# Reading an Arginine-Centred Surface: a Nanobody against BaeR

A single arginine gave this site its character. It stood on a helix beside an isoleucine and a leucine, while a glutamate faced the binder from another helix, so a binder here had to satisfy charge and greasy surface side by side. The target was BaeR, a bacterial transcriptional regulator, and the binder was a nanobody. Both the structures and the effects on binding described here were computed, the effects from how a structure prediction model rated each interface; nothing was measured.

Target sequence: MNSCTPTIVVVDDSPAVRRFFKTSMAPLDVHVLLFATAEESLAYLNDSEAALVFLDIIMPGKDGLTFLEEFRRNPLHQHTPVIMISAKDYRQDRSIAKRLGATEFVAKPVAGKTIQDLAVKYTHAQVRQAAAG

Starting nanobody: QVQLVESGGGLVQSGDSLRLSCTASGRTSSIYILGWYRQAPGKRRELVADISKVGLANYADSVKGRFTISRDNTKDTVYLQMNSLKPEDTAVYYCNALLRGSDDDYWGKGTQVTVSS

Backbone model:
Amino acid sequence: MNSCTPTIVVVDDSPAVRRFFKTSMAPLDVHVLLFATAEESLAYLNDSEAALVFLDIIMPGKDGLTFLEEFRRNPLHQHTPVIMISAKDYRQDRSIAKRLGATEFVAKPVAGKTIQDLAVKYTHAQVRQAAAG
Amino acid sequence: QVQLVESGGGLVQSGDSLRLSCTASGRTSSIYILGWYRQAPGKRRELVADISKVGLANYADSVKGRFTISRDNTKDTVYLQMNSLKPEDTAVYYCNALLRGSDDDYWGKGTQVTVSS
């Protein structure tokens, strides 16, 4: 094996969005973990590496900006790529995310191809040989 | 909507200290980042320091070690403690707020800081 399969974490309170992200990345050789809440994802991420995090801003309880701030305080995740996903493209939301250490900011709806391109860009994931058809 | 009111500016000697305050009113629960910018005559407005609602501070290189930003969320107030002031710190200092879910910038009217040599 020439590389480890990267783990990609998706944090979004919408089951449909979580499924869409997983389905969009199915052609890639990645492990996709789905979390409905910031709290559940941080419980996992506090002790686990991730190659990439897709993170919704608006969630019940702890929102994505608060997540990002806590996430970046963990030395394990100082450089972990985080892509913020938002239903609204507010200029100040982008500015806040950037200051808190987000890697990119993407407005919903997100095309499946865009999700794949971002996953490959930040994790260098390979296409699954059987899924390439 | 948020309103920001600065205070604490003035004329001081090189090496002196000043403390600036900025109090926010209005939709203050949406404020995520409070901060200070400054603008000297003929120069662009530049970031001095800012601080998140949970206390994560960021500083311009030119002020690190001399300035300290702090925030009292119970009073919706941000403070800038400016020590070891230099003539180069002379500027109008503006309070700034970044609100989640907004396309608008929120600025105070500014307070003058003048440092004589």
């Amino acid at each position: 094996m020439n590389s480890c399969t990267p783990t990609i974490v998706v944090v979004d309170d919408s089951p449909a969005v979580r499924r869409f992200f997983k389905t969009s990345m199915a052609p890639l050789d990645v492990h996709v973990l789905l979390f409905a809440t910031a709290e559940e994802s941080l419980a996992y991420l506090n002790d686990s590496e991730a190659a990439l995090v897709f993170l919704d801003i608006i969630m019940p309880g702890k929102d994505g900006l608060t997540f990002l701030e806590e996430f970046r305080r963990n030395p394990l995740h100082q450089h972990t790529p985080v892509i913020m996903i938002s239903a609204k493209d507010y200029r100040q939301d982008r500015s806040i995310a950037k200051r808190l250490g987000a890697t990119e900011f993407v407005a919903k709806p997100v095309a499946g191809k865009t999700i794949q391109d971002l996953a490959v860009k930040y994790t260098h994931a390979q296409v699954r040989q059987a899924a390439a058809g | 909507q948020v309103q920001l009111v600065e205070s604490g500016g003035g004329l001081v000697q090189s090496g002196d200290s000043l403390r600036l305050s900025c109090t926010a009113s209005g939709r203050t629960s949406s404020i995520y980042i409070l901060g200070w910018y400054r603008q000297a005559p003929g120069k662009r407005r530049e970031l001095v320091a800012d601080i998140s609602k949970v206390g994560l501070a960021n500083y311009a290189d030119s002020v690190k070690g001399r300035f300290t930003i702090s925030r009292d969320n119970t009073k919706d107030t941000v403070y800038l403690q400016m020590n070891s002031l230099k003539p180069e710190d002379t500027a109008v200092y503006y309070c700034n707020a970044l609100l989640r879910g907004s396309d608008d910038d929120y600025w105070g009217k500014g307070t003058q800081v003048t440092v004589s040599s």

## The site and the starting interface

Residues are numbered sequentially along each chain. The arginine was the target's R99, its neighbours were I96 and L100, and the glutamate was E69. In the starting model, the binder's D50 formed a salt bridge with R99, I33 packed against I96 and R99, and Y32 reached L65, T66 and E69. CDR2 lay along E69, while CDR3 ran past Q92 and R91.

## The CDR3 tip and the E69 edge

The first variant carried L99N in CDR3. L99 met the target through its backbone, which hydrogen-bonded to Q92. The substitution was predicted to be harmless, with no real gain or loss, and the working design stayed as it was. N99 only grazed Q92, D93 and I96. Since the leucine's side chain had made no firm contact, there was probably little for asparagine to lose.

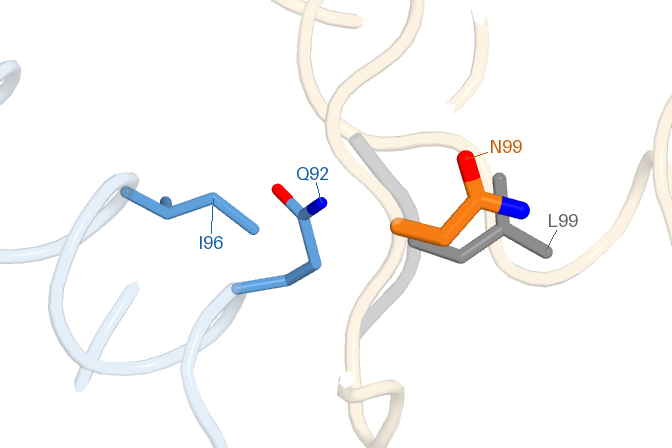
L99N, with the old side chain in gray, the new one in orange and the target's Q92 and I96 in blue. Each close-up shows one of several predicted models, with close polar atoms joined by dashes; a bond that most other predictions lack is treated as absent in the text.

Next came S52A in CDR2, where the serine's side chain hydrogen-bonded to the target's E69. The variant outperformed its parent in silico and became the working design. A52 packed against E69 instead, Y32 gained packing on T66, and the backbones of V54 and G55 each gained a hydrogen bond to E69. Perhaps the small nonpolar side chain let the loop settle better, which would outweigh the lost hydrogen bond.

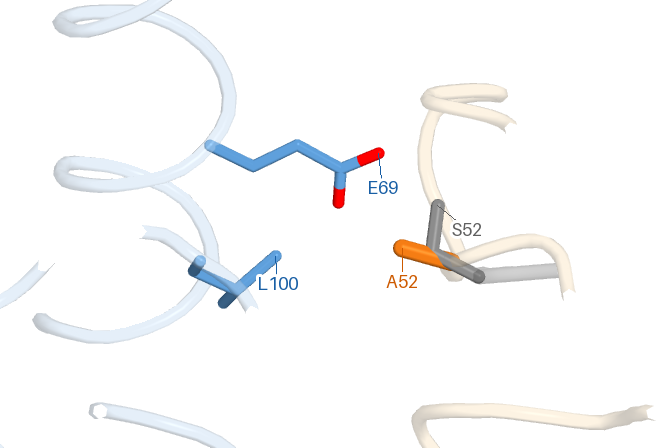
S52A beside the target's E69 and L100.

L98V shortened a CDR3 side chain that packed on the target's I96. Computed binding went down sharply, and the substitution was dropped. V98 still touched I96, and Q92 as well, but Y32 lost its packing on T66, and the backbones of V54 and G55 lost their hydrogen bonds to E69. Valine's shorter reach is a likely cause, though the direct contacts alone don't account for so large a fall.

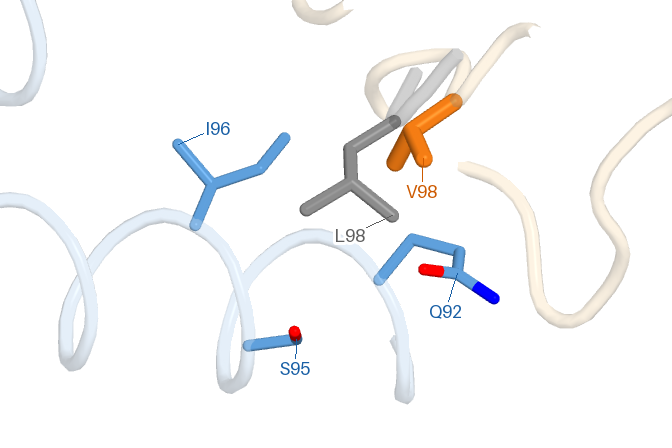
L98V near the target's Q92, S95 and I96.

V54S replaced a CDR2 valine that packed on E69 while its backbone hydrogen-bonded to the same residue. The modelled interaction got weaker, so V54 was kept. S54 made a side-chain hydrogen bond to E69, and the backbone of L99 regained one to Q92. In exchange, the backbone bonds from G55 and L56 to E69 disappeared, along with Y32's packing on T66. Serine, smaller and polar, probably could not replace the valine's nonpolar packing.

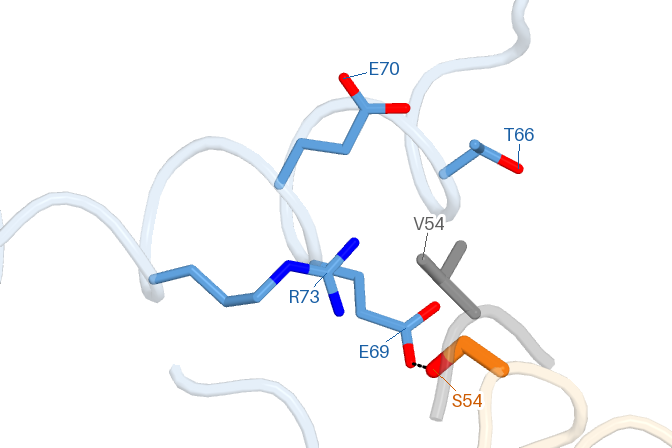
V54S with the target's T66, E69, E70 and R73.

L98K returned to the CDR3 leucine on I96, this time putting a long, charged side chain there. Computed binding was essentially unchanged, and the working design kept its leucine. K98 still packed on I96, plausibly through the nonpolar stretch of its chain. Around it, D103 shifted its packing from Y90 to R91, S102 and the backbone of D104 let go of Q92, and the backbone of V54 gained a hydrogen bond to R73.

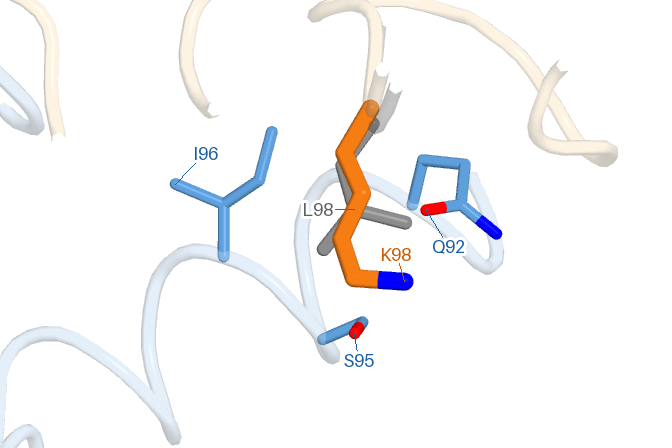
L98K near the target's Q92, S95 and I96.

## CDR1 and the CDR2 turn

I33S altered the CDR1 isoleucine that packed on both I96 and R99 of the target. The variant underperformed badly in silico and was set aside. S33 merely brushed R99, and the neighbouring Y32 lost its packing on L65 and T66 together with its side-chain hydrogen bond to the backbone of L65. A small polar side chain probably left the nonpolar surface at I96 poorly covered.

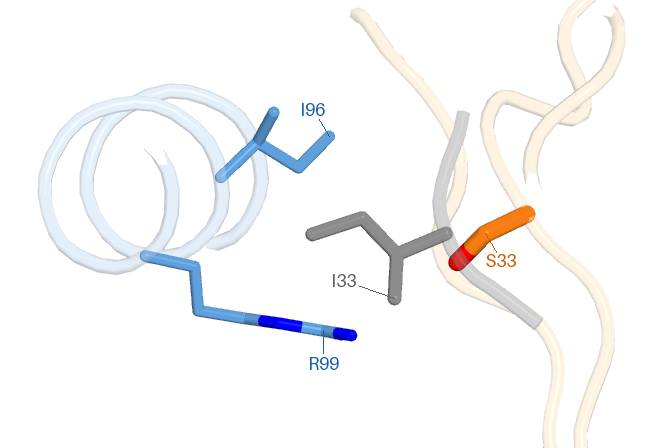
I33S facing the target's I96 and R99.

In G55N, the residue replaced was a CDR2 glycine whose backbone hydrogen-bonded to E69. The change was predicted to be strongly harmful, and G55 remained. N55 had no steady contact with the target, L56 lost both its packing and its backbone hydrogen bond at E69, and D105 lost its hydrogen bond to Q92. A new contact between the binder's R100 and the target's D63 did not make up for this. The likeliest reason is size: glycine has no side chain to accommodate, and asparagine does.

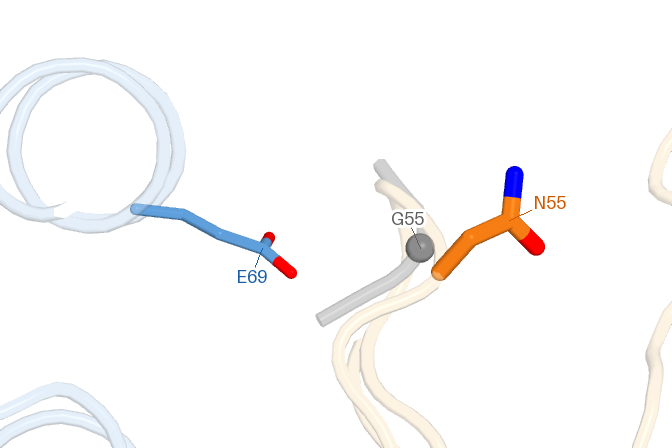
G55N beside the target's E69.

L99S revisited the CDR3 leucine, which in the working design made only light contact with Q92, D93 and I96. The model saw no meaningful difference, and the leucine stayed. S99 grazed the same three residues, and D103 lost its packing on Y90. As with asparagine, a small polar side chain was probably tolerated because so little rested on this position.

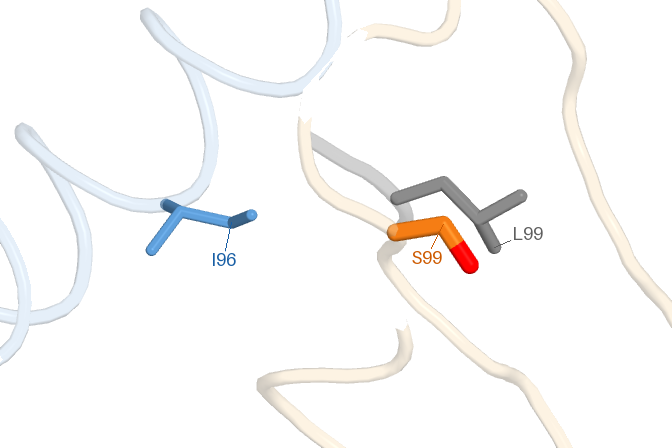
L99S near the target's I96.

A52V enlarged the alanine that now packed against E69. Computed binding fell steeply, and A52 was retained. V52 also packed on E69, but the backbone hydrogen bonds from V54 and G55 to that residue were lost, as was Y32's packing on T66. The added bulk may have pushed the loop out of place.

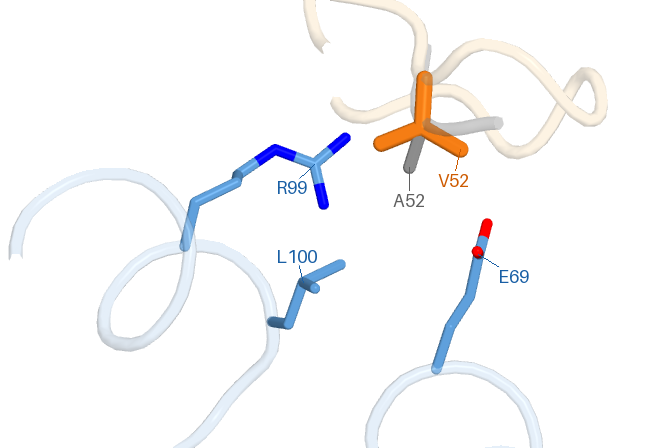
A52V with the target's E69, R99 and L100.

I33T placed a threonine where the CDR1 isoleucine packed on I96 and R99. This was again predicted to be very harmful, and I33 stayed. The model gave no trustworthy placement for the altered complex, so its contacts cannot be read. Threonine is smaller and more polar than isoleucine, and, as with serine, that probably cost nonpolar packing.

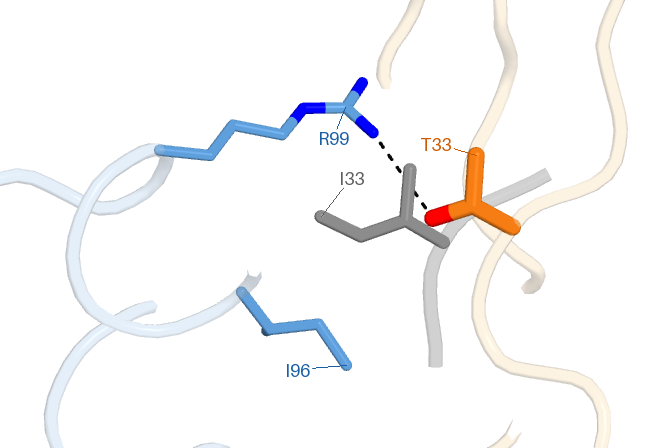
I33T facing the target's I96 and R99.

V54L lengthened the CDR2 valine that packed on E69 and hydrogen-bonded to it through its backbone. The modelled interaction got stronger, and the variant became the working design. L54 packed on E70 as well as E69, and its backbone hydrogen-bonded to both E69 and R73. The larger nonpolar side chain probably covered more of the helix, including the nonpolar parts of these charged residues.

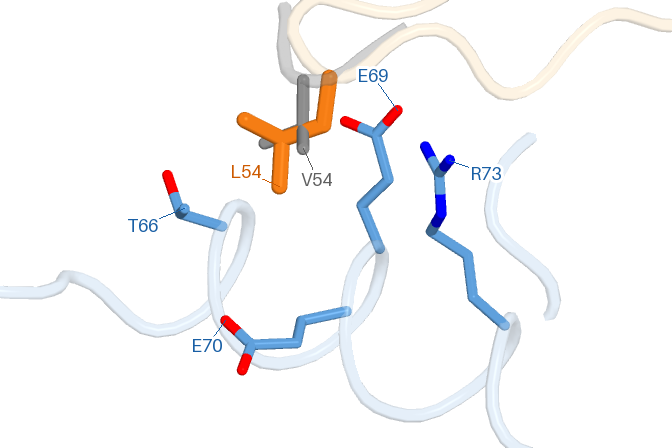
V54L with the target's T66, E69, E70 and R73.

A57Y put a large aromatic residue at a CDR2 position that had no steady contact with the target. Computed binding barely moved, and the alanine was kept. Y57 did no more than skim R99, probably too light a touch to matter.

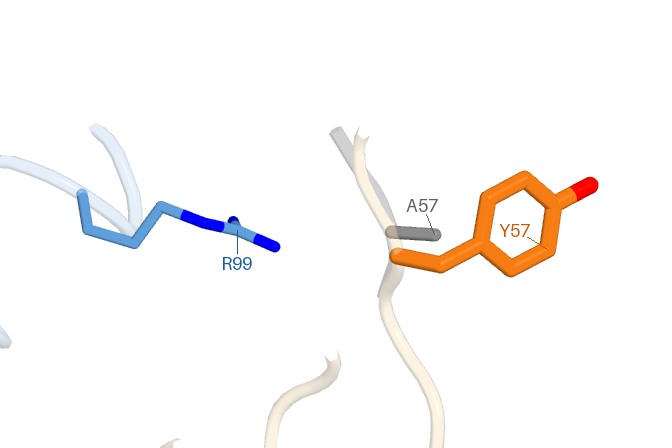
A57Y near the target's R99.

## The acidic end of CDR3 and the R99 contact

D103G removed a CDR3 side chain that packed on Y90 and hydrogen-bonded to the backbone of R91; the backbone of D103 bonded to R91 too. The variant underperformed in silico, and D103 was kept. The backbone of G103 hydrogen-bonded to Q92 instead. L56 gained packing on R72, R73 and L100, while Y32 lost its hold on L65 and T66. Glycine has no side chain with which to replace the aspartate's hydrogen bond, which may explain the loss.

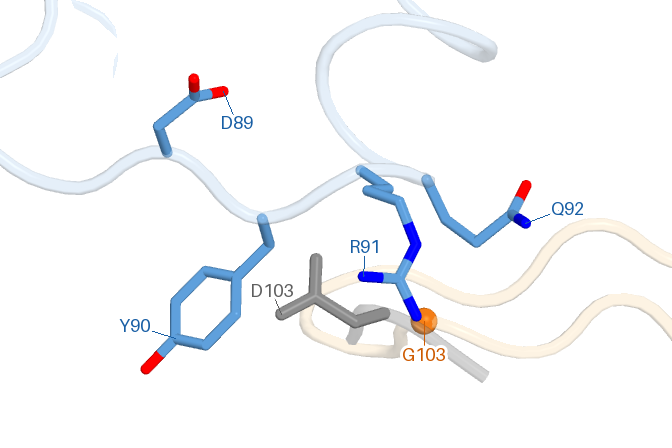
D103G with the target's D89, Y90, R91 and Q92.

D103P tested the same aspartate, with the same contacts at Y90 and R91. It too was predicted to be harmful, and the working design was unchanged. P103 kept the backbone hydrogen bond to R91, but Y32 lost its packing on L65, and D105 lost a salt bridge with R91. Proline's side chain cannot form hydrogen bonds, so the aspartate's side-chain contact probably mattered in its own right.

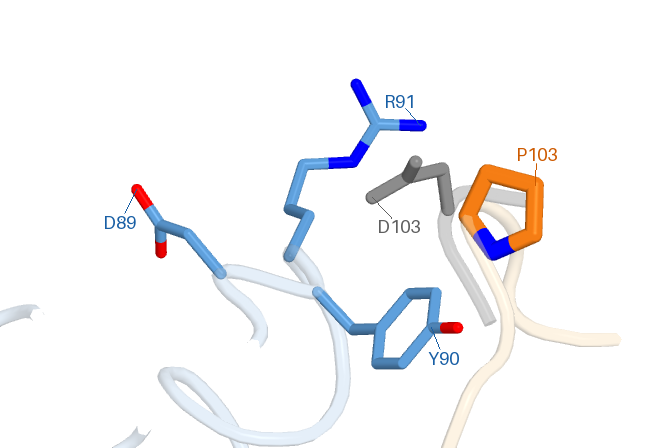
D103P with the target's D89, Y90 and R91.

L98W enlarged the CDR3 leucine, which now packed on S95 and I96. The variant ranked level with its parent, and L98 stayed. W98 spread over Q92, S95, I96 and R99, but A52 lost its packing on E69, and the backbone of K53 lost a hydrogen bond there. The wider contact was perhaps offset by those losses in CDR2.

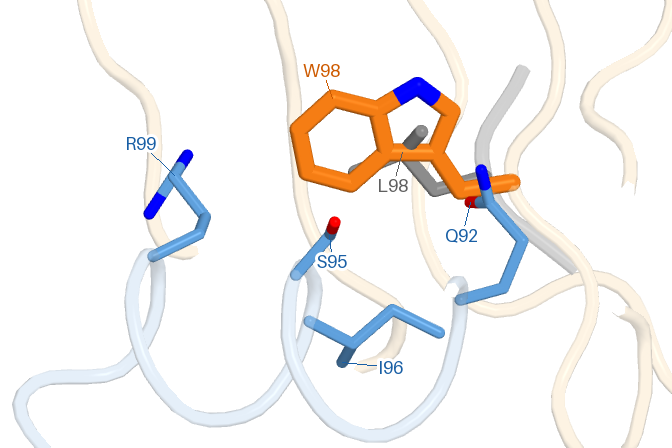
L98W among the target's Q92, S95, I96 and R99.

D105E lengthened an acidic side chain that formed a salt bridge with R91 and a hydrogen bond to Q92. The substitution was predicted to be harmless, and the aspartate was kept. E105 only grazed Q92. The contacts alone would have suggested a cost, so the pairing with R91 perhaps contributed little.

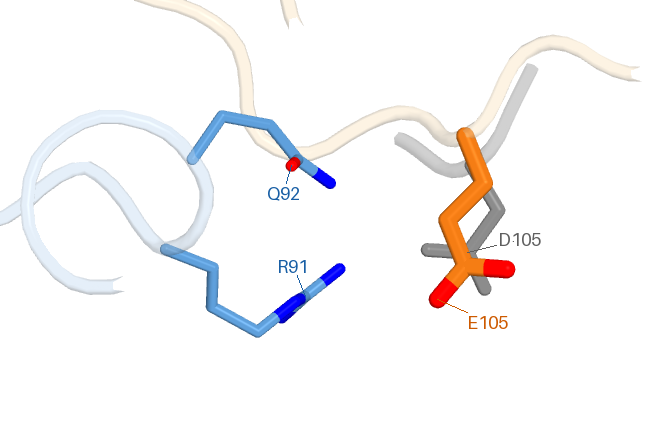
D105E near the target's R91 and Q92.

D50W exchanged the CDR2 aspartate that packed on R99 and formed a salt bridge with it. Computed binding went up, and the variant became the working design. W50 packed on R99 without the charge pairing, L98 also came to pack on R99, and L56 on L100. Lost were A52's packing on E69, the K53 backbone hydrogen bond to E69 and L98's packing on S95. A large aromatic side chain can pack well against an arginine, which may have more than repaid the lost salt bridge.

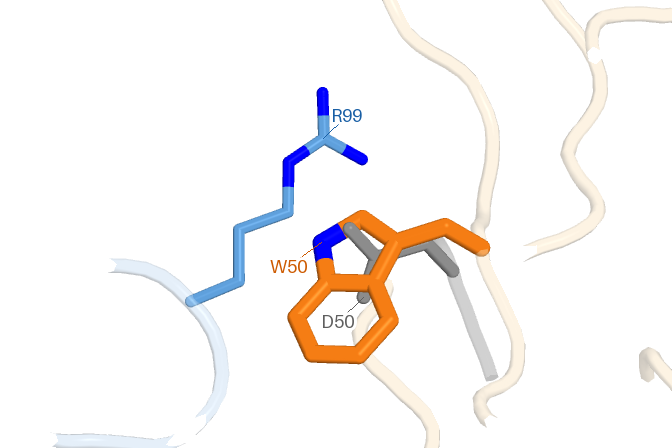
D50W against the target's R99.

R100I replaced a CDR3 arginine that formed a salt bridge with the target's D63 and packed on L65. Computed binding held steady, and the arginine remained. I100 still packed on L65, so the nonpolar contact may have compensated for the missing charge pair.

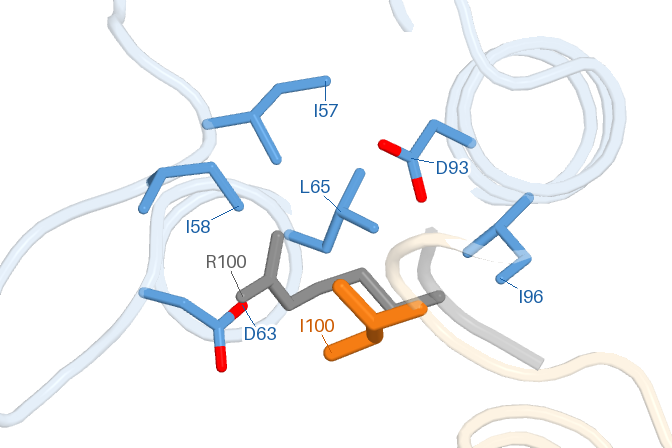
R100I among the target's I57, I58, D63, L65, D93 and I96.

## The final design

The overall best was the variant that introduced D50W, which also carried S52A and V54L. It was predicted to bind far better than the starting nanobody.

Final nanobody: QVQLVESGGGLVQSGDSLRLSCTASGRTSSIYILGWYRQAPGKRRELVAWIAKLGLANYADSVKGRFTISRDNTKDTVYLQMNSLKPEDTAVYYCNALLRGSDDDYWGKGTQVTVSS

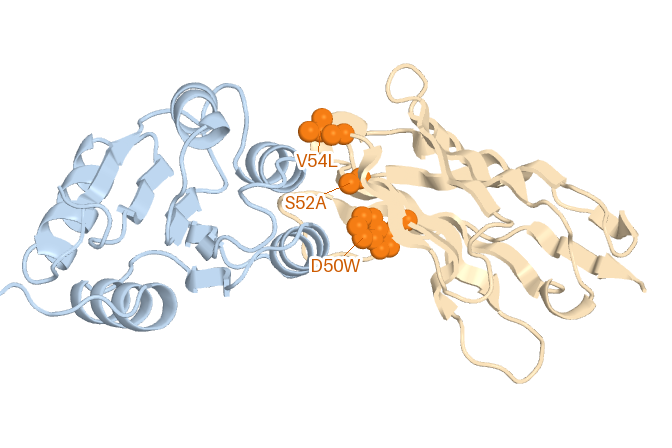
The whole final complex, with the target in pale blue, the binder in pale orange and the side chains that differ from the start as orange spheres.

## What this target wants from a binder

The predictions favored a nonpolar centre around the target's R99 and I96. Position 33 called for isoleucine; serine and threonine both failed badly there. At position 50, tryptophan surpassed aspartate, so an aromatic partner for R99 seems worth more than an opposite charge, although no other aromatic was tried. Position 98 needed reach more than a particular chemistry: leucine, lysine and tryptophan ranked alike, and only the shorter valine was costly.

Along E69, the CDR2 loop favored a small residue at 52, where alanine surpassed serine and valine was harmful. It favored a larger nonpolar one at 54, where leucine surpassed valine and valine surpassed serine. Glycine at 55 should be left alone, on the evidence of one substitution. At the R91 end, aspartate at 103 was preferred to glycine and proline.

Positions 57, 99, 100 and 105 tolerated the changes tried and offer room for other needs. Y32 kept a broad set of contacts in the final model, but it was never varied, so its importance is only inferred. What to avoid is clearer: small polar residues at 33 or 54, added bulk at 52 or 55, and the assumption that every hydrogen bond or salt bridge must be kept.